# Mutating a helical minibinder against a calponin-homology domain

The binder covers a mostly helical surface of a calponin-homology (CH) domain-containing protein from Endopterygota. The patch includes a phenylalanine and a methionine, a neighbouring loop glycine, and several polar and charged side chains.

Target sequence: MDKEAQEWIETVLEFKFPGGETYEDVLKDGQVLCRLINKLKPGSVAKINESGGQFKMMENLNNFQKALKEYGVADVDVFQTVDLWEKKDISNVTNTIFALGRA

The 92-residue minibinder meets this surface with its first two helices.

Starting binder: SRAMITRQISRLALTAANAVNRVEQILDKVKEPTGKAYKARRVVAKLKMQMEDLEDANPAKAPVALLRRMRREAIATAKEMVKLGKEVKAEQ

Folding the sequences together gives this model.
């Protein structure tokens, strides 16, 4: 449930997703996701890239995925970057967020 | 053309980011790094710098021939990185 995942993220981070952007587009550059796991366990992602090209933004997703594994999320529950970046499986991204909430 | 090289750079960014992720997961599990693990880390760092340079150069309208050369160099570095990652994994 994308709406439930969004509401949880908004609660944890104390911010609302901007109107006029889709759930997946807000998550796409990995900044919100990295902030989420840093809120749950400070220092999980040492650097969050806030500018740069596509490679730099996908580094955020890679670092989030690494942090998830260290936090205890099983590898099978961790989405692949293409799932979000190319919108190939947004349900898998949301499942990862739920897995993080259960860990 | 610039449109074509732009698409090629975008595809490379995705494939390079995925390859870096896989190799870094291998390297992060190494408890006692070997010489190959240290070399792999340096090649990963080189690729990251090459990708940043390449993605900065295209919006700055660097000549297409330069962008093509930079892309070829990044691809070669990515191939070296993947090879080293496999060798490090095989040592584990």
């Amino acid at each position: 449930m994308d709406k439930e995942a969004q509401e949880w993220i908004e609660t944890v981070l104390e911010f609302k997703f901007p109107g006029g952007e889709t759930y997946e587009d807000v998550l796409k550059d990995g900044q919100v996701l990295c902030r989420l796991i840093n809120k749950l366990k400070p220092g999980s992602v040492a650097k969050i890239n806030e500018s740069g090209g596509q490679f730099k933004m996908m580094e955020n997703l890679n670092n989030f995925q690494k942090a998830l594994k260290e936090y205890g999320v099983a590898d099978v529950d961790v989405f692949q970057t293409v799932d979000l970046w190319e919108k190939k499986d947004i349900s898998n991204v949301t499942n990862t967020i739920f897995a993080l909430g259960r860990a | 053309s610039r449109a074509m090289i732009t698409r090629q750079i975008s595809r490379l960014a995705l494939t390079a980011a995925n390859a870096v992720n896989r190799v870094e997961q291998i390297l992060d599990k190494v408890k006692e790094p070997t010489g190959k693990a240290y070399k792999a880390r340096r090649v990963v760092a080189k690729l990251k710098m090459q990708m940043e340079d390449l993605e900065d150069a295209n919006p700055a309208k660097a000549p297409v021939a330069l962008l093509r050369r930079m892309r070829r160099e990044a691809i070669a570095t990515a191939k070296e990185m993947v090879k080293l990652g496999k060798e490090v994994k095989a040592e584990q």

All structures and outcomes here are predictions from a structural model, unverified by experiment. Each step mutates the baseline, meaning the best design so far. Residues belong to the binder unless identified as the target's.

## Step 1: Arg11 to Lys and Ala13 to Leu

Arg11 to Lys with Ala13 to Leu is worth a look, because it impairs predicted binding. In helix 1, Arg11 has no stable target contact, while Ala13 rests against target Phe55. The mutant cannot be placed reliably, so its contacts are unknown, but leucine may crowd a space that suits a methyl group. The starting design remains the baseline.

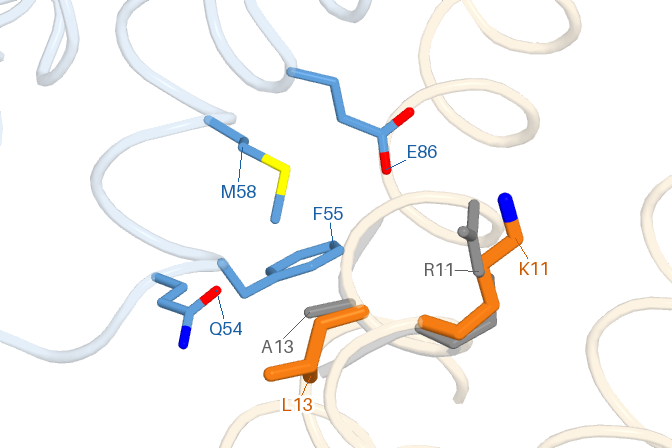
Ala13 to Leu and Arg11 to Lys, with old side chains gray, new ones orange, and target Gln54, Phe55, Met58 and Glu86 blue. Each close-up shows one of several predicted models, with close polar atoms joined by dashes; the discussion ignores those that don't recur across predictions.

## Step 2: Ala17 to Val and Pro63 to Ser

Honestly, the Ala17 to Val, Pro63 to Ser mutant looks like a large step backward in the model. Ala17, in helix 1, touches target Phe55 and Met58, and its backbone hydrogen-bonds to target Asn62. Pro63 lies in a loop without a lasting target contact. No dependable complex emerges. Valine's branching may fit this helix poorly, or losing proline may loosen the loop. Neither is kept.

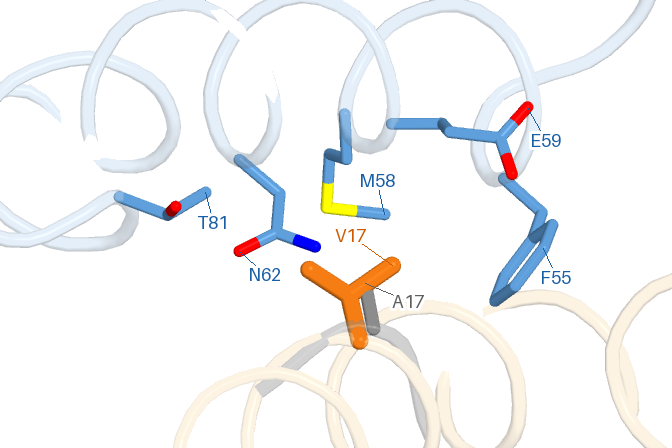
Ala17 to Val, with target Phe55, Met58 and Asn62.

## Step 3: Leu14 to Phe and Asn21 to Gln

With Leu14 to Phe and Asn21 to Gln, both in helix 1, predicted affinity rises. Leu14 touches target Met58 and Glu86; the larger aromatic ring keeps both and reaches target Val82 and Trp85. Gln21, one methylene longer than asparagine, retains the hydrogen bond to target Gln65 and adds one to target Asn62.

These gains apparently outweigh the loss of Glu24's packing and salt bridge with target Lys66. Both mutations enter the baseline.

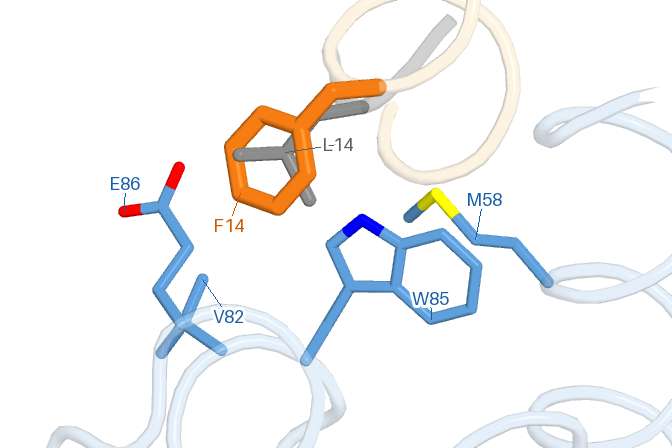
Leu14 to Phe, with target Met58, Val82, Trp85 and Glu86.

## Step 4: Met51 to Lys and Glu55 to Asp

Met51 to Lys with Glu55 to Asp deserves a note, because it severely impairs modelled binding. Both original helix 2 residues lie against target Phe55. Glu55 also touches target Gly53 and Gln54 and hydrogen-bonds to the backbone of target Gln54 and Phe55. The mutant's placement is uncertain, but lysine would put a charge in a nonpolar contact, and aspartate may fall short of that backbone. The baseline stands.

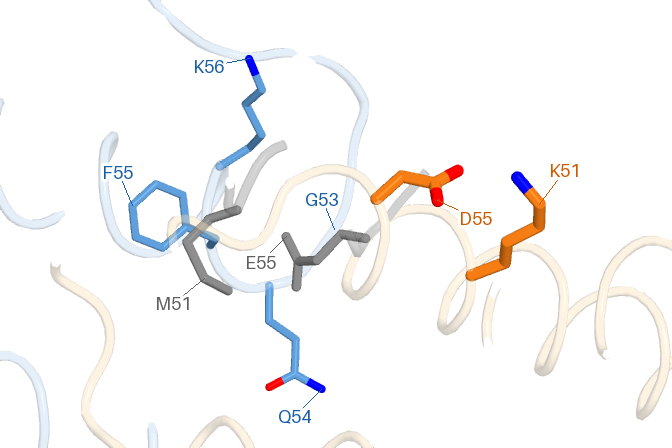
Glu55 to Asp and Met51 to Lys, with target Gly53, Gln54, Phe55 and Lys56.

## Step 5: Ala16 to Lys and Asp28 to Glu

The Ala16 to Lys, Asp28 to Glu mutant looks like a major predicted setback. Along helix 1, Ala16 touches target Phe55 and Asp28 forms a salt bridge with target Lys66. The model gives no trustworthy arrangement for the mutant. Since glutamate preserves the charge, a bulky lysine beside the ring is the likelier cause, though the two are not separated. Both are dropped.

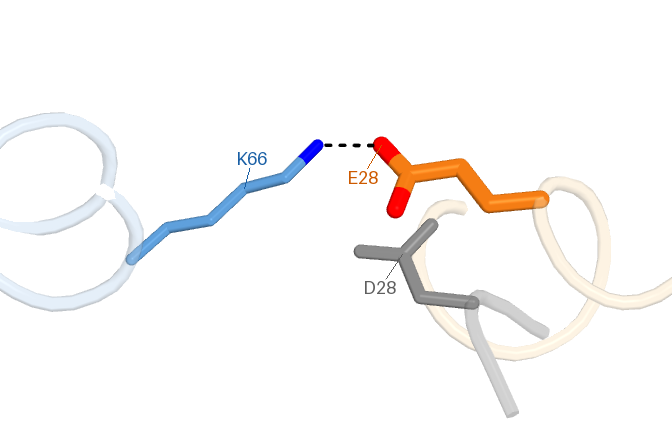
Asp28 to Glu, with target Lys66.

## Step 6: Ala17 to Lys and Glu52 to Tyr

With Ala17 to Lys and Glu52 to Tyr, computed affinity stays about where it was. Lys17 still lies against target Phe55 and Met58 and adds a salt bridge to target Glu59. In helix 2, Tyr52 trades a salt bridge with target Lys56 for packing against target Phe55, Lys56 and Glu59, hydrogen-bonding to the last. Meanwhile, Phe14 loses target Trp85. Gains and losses may cancel, and the baseline is unchanged.

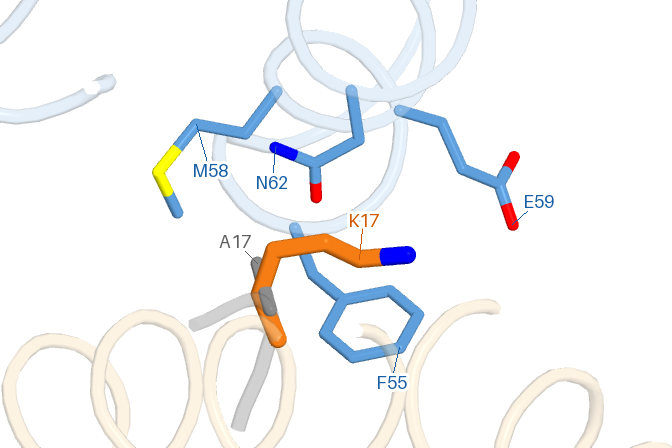
Ala17 to Lys, with target Phe55, Met58, Glu59 and Asn62.

## Step 7: Lys48 to Asn and Glu55 to Asp

Lys48 to Asn with Glu55 to Asp merits attention, because it sharply weakens predicted binding. Lys48, in helix 2, leans on target Phe55 and pairs with target Glu59. Short, neutral asparagine cannot form that salt bridge, and Asp55 may again miss the target backbone. With no reliable structure, either explanation remains possible. Neither mutation is kept.

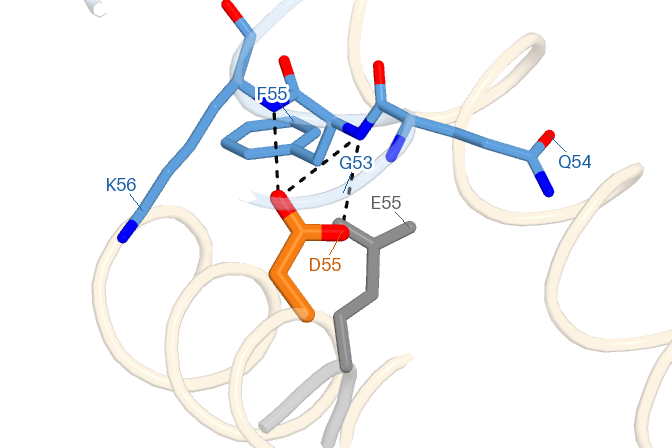
Glu55 to Asp, with target Gly53, Gln54, Phe55 and Lys56.

## Step 8: Ala17 to Leu and Lys48 to Ile

Honestly, the Ala17 to Leu, Lys48 to Ile mutant looks like a wash in the model. Both new side chains touch target Phe55, but the backbone hydrogen bond to target Asn62 and the salt bridge to target Glu59 disappear. Ala16 and Val20 also leave the ring.

Glu24 perhaps compensates, bonding to target Asn62 and replacing Asp28 as the partner of target Lys66, while Glu52 pairs with target Lys47. The baseline stays.

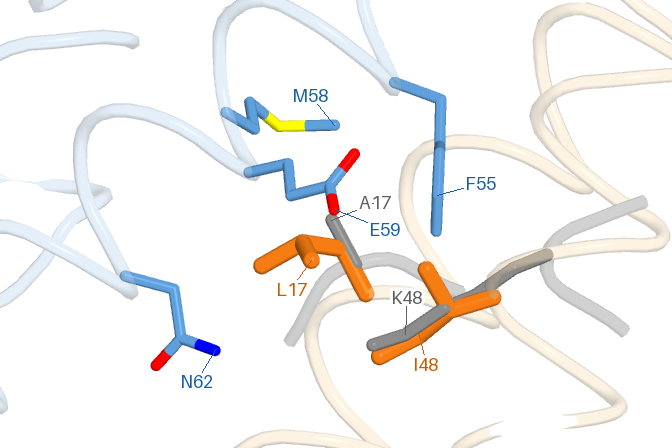
Ala17 to Leu and Lys48 to Ile, with target Phe55, Met58, Glu59 and Asn62.

## Step 9: Ala16 to Asp and Val20 to Gly

With Ala16 to Asp and Val20 to Gly, expected affinity falls steeply. The original residues sit one helical turn apart, both against target Phe55. The new contacts cannot be read with confidence, but burying aspartate is costly, and glycine removes nonpolar surface and tends to destabilize helices. The pair is discarded.

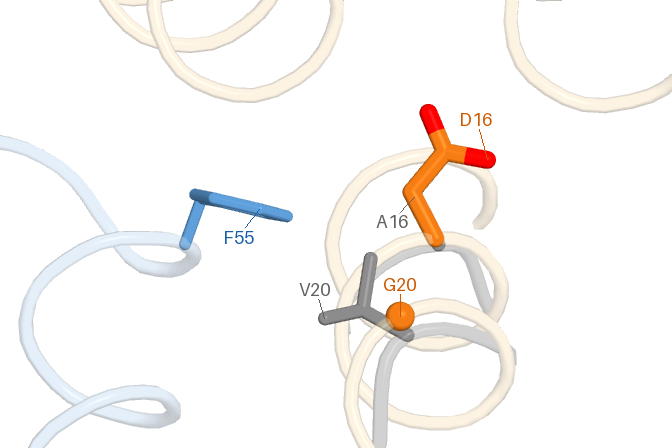
Ala16 to Asp and Val20 to Gly, with target Phe55.

## Step 10: Phe14 to Leu and Gln21 to Ser

Phe14 to Leu with Gln21 to Ser is worth examining, because it greatly impairs predicted binding. Leu14 touches target Met58, Thr81 and Val82 but loses target Trp85 and Glu86. Ser21 still touches target Asn62, yet makes neither of glutamine's hydrogen bonds. Glu24 also approaches the like-charged target Glu59. A new bond from Asn18 to target Asn62 seems insufficient compensation, and the baseline holds.

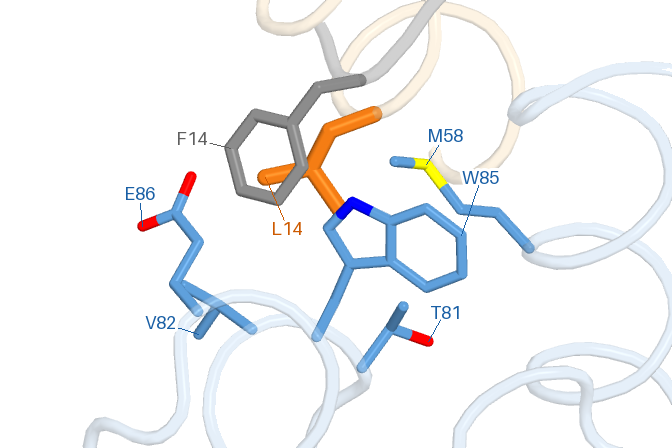
Phe14 to Leu, with target Met58, Thr81, Val82, Trp85 and Glu86.

## Step 11: Ser10 to Asp and Ala17 to Leu

The Ser10 to Asp, Ala17 to Leu mutant looks like a long step backward in the prediction. Ser10, in helix 1, hydrogen-bonds to target Gln54, and Ala17 meets target Phe55 and Met58. The mutant has no well-defined binding mode. Leu17 is tolerated in step 8, which casts suspicion on the new charge at position 10, although that tolerance may depend on Ile48. Neither is retained.

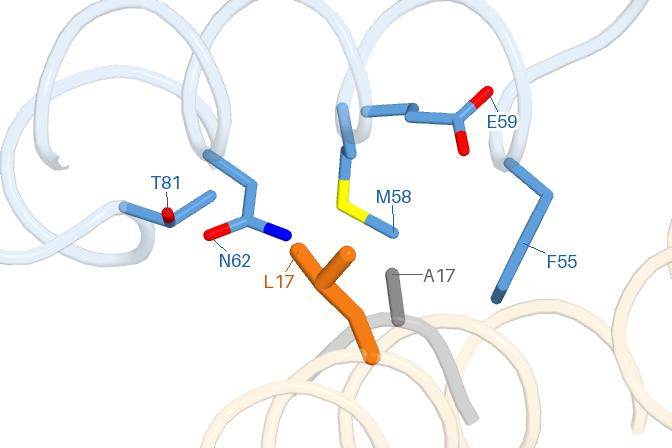
Ala17 to Leu, with target Phe55, Met58 and Asn62.

## Step 12: Ala13 to Val and Gln25 to Arg

With Ala13 to Val and Gln25 to Arg, modelled affinity drops sharply. Ala13 nestles against target Gln54 and Phe55, whereas Gln25, further along helix 1, only grazes target Lys69. The complex is too uncertain to inspect. Crowding at position 13 would fit both this result and step 1, but arginine could also repel the target lysine. The baseline is unchanged.

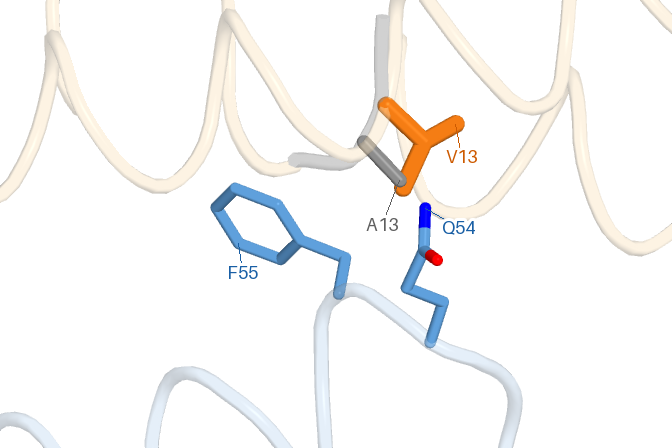
Ala13 to Val, with target Gln54 and Phe55.

## Step 13: Gln21 to Ser and Met51 to Val

Gln21 to Ser with Met51 to Val is instructive, because it strongly impairs computed binding. Serine again forfeits the hydrogen bonds to target Asn62 and Gln65, and Glu24 again nears target Glu59. Val51 keeps touching target Phe55, but Glu55 stops packing there, and Phe14 loses target Trp85 and Glu86. Although Gln25 gains contact with target Lys66, the shorter side chains may unsettle the wider interface. Both are dropped.

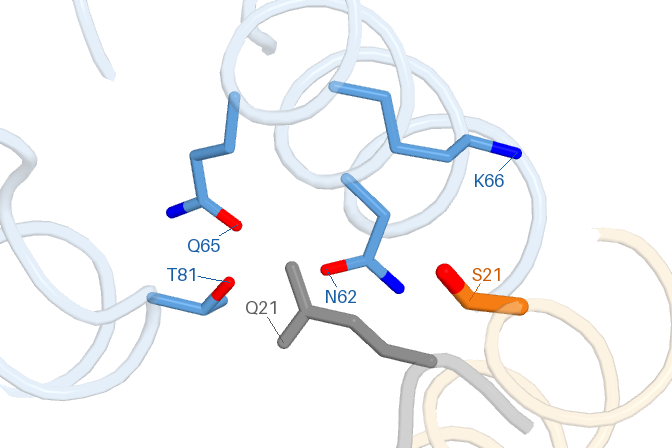
Gln21 to Ser, with target Asn62, Gln65 and Lys66.

## Step 14: Asp28 to Glu and Lys48 to Glu

Honestly, the Asp28 to Glu, Lys48 to Glu mutant looks far worse in the model. In the baseline, Asp28 pairs with target Lys66 and Lys48 with target Glu59. No convincing placement is found, but reversing the charge at position 48 plausibly turns attraction into repulsion. Glu28, also present in step 5, may contribute. Neither carries forward.

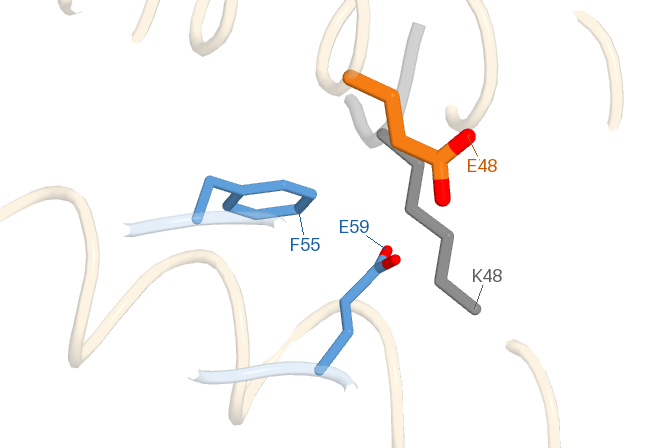
Lys48 to Glu, with target Phe55 and Glu59.

## Step 15: Phe14 to Leu and Lys79 to Arg

With Phe14 to Leu and Lys79 to Arg, predicted affinity falls. Position 79, in helix 3, has no persistent target contact either way. Leu14 keeps target Met58 and Glu86 but loses target Val82 and Trp85, the probable cause. The decline is milder than in step 10, suggesting that Gln21 matters too. The baseline stands.

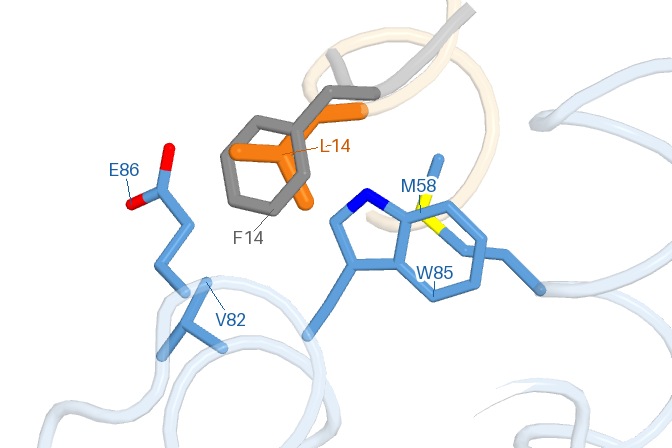
Phe14 to Leu, with target Met58, Val82, Trp85 and Glu86.

## Step 16: Asn18 to Gln and Tyr38 to Lys

Asn18 to Gln with Tyr38 to Lys is worth a look, because it greatly improves predicted binding. Asn18, in helix 1, only brushes target Met58, Thr81 and Val82, whereas the longer glutamine hydrogen-bonds to target Thr81. That reach may explain some of the gain. Position 38, in helix 2, has no stable target contact before or after, so contacts cannot explain any part it plays. Both mutations join the baseline.

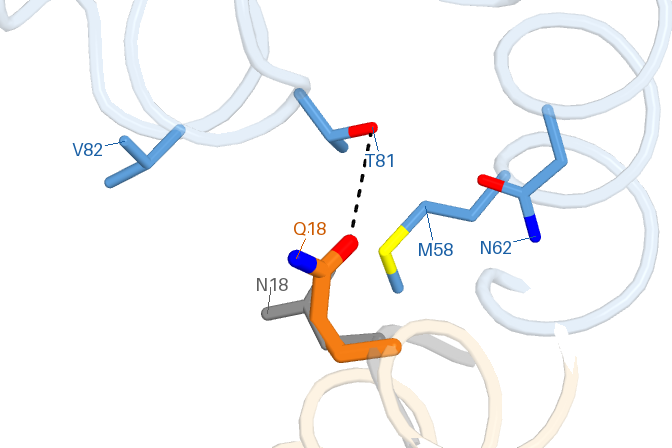
Asn18 to Gln, with target Met58, Asn62, Thr81 and Val82.

## Step 17: Ser10 to Asn and Lys48 to Tyr

The Ser10 to Asn, Lys48 to Tyr mutant looks like a large predicted setback. Asn10 touches target Gln54 without serine's hydrogen bond. Tyr48 lies against target Phe55 and Glu59 without lysine's salt bridge. Packing alone seems a poor substitute for these polar interactions, and neither mutation is kept.

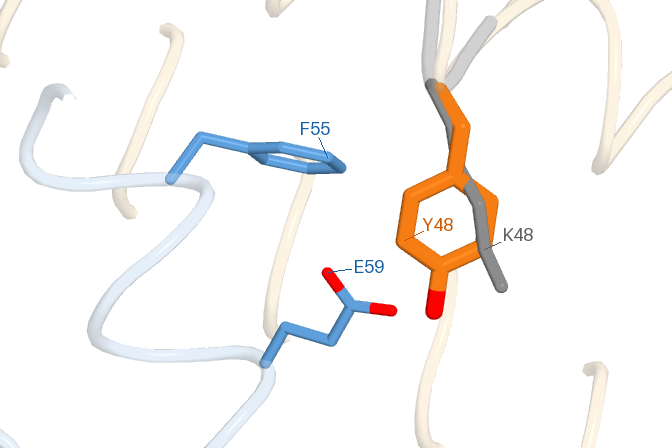
Lys48 to Tyr, with target Phe55 and Glu59.

## The resulting design

The best design comes from step 16 and carries Leu14 to Phe, Asn18 to Gln, Asn21 to Gln and Tyr38 to Lys. Its interface is modelled with confidence, and it is predicted to bind far better than the start.

Final binder: SRAMITRQISRLAFTAAQAVQRVEQILDKVKEPTGKAKKARRVVAKLKMQMEDLEDANPAKAPVALLRRMRREAIATAKEMVKLGKEVKAEQ

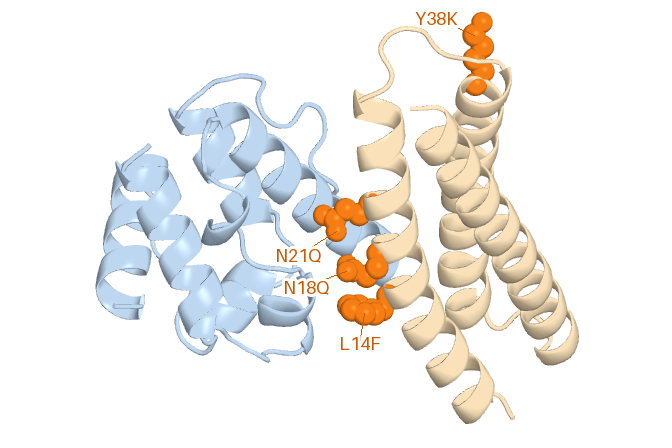
The final complex, with the target pale blue, the binder pale orange, and side chains that differ from the start as orange spheres.

## What this target wants from a binder

The predictions favor a close, largely nonpolar cradle for target Phe55, built from binder Ala13, Ala16, Ala17, Val20, Met51 and the side chain of Lys48. Beside it, they favor phenylalanine over leucine at position 14, spanning target Met58, Val82 and Trp85. Position 17 accepts lysine or leucine in some combinations, without net benefit.

Around this core, they favor polar side chains of suitable reach: Gln18 for target Thr81, Gln21 for target Asn62 and Gln65, Ser10 for target Gln54, and Glu55 for the backbone of target Gln54 and Phe55. Binder Asp28, Lys48 and Glu52 complement the charges of target Lys66, Glu59 and Lys56, respectively.

Because every mutation comes paired with another, individual blame is tentative. Still, the predictions argue against larger residues at position 13, charges at 16 or 51, valine at 17, glycine at 20, acids at 10 or 48, and shorter side chains at 21 or 55.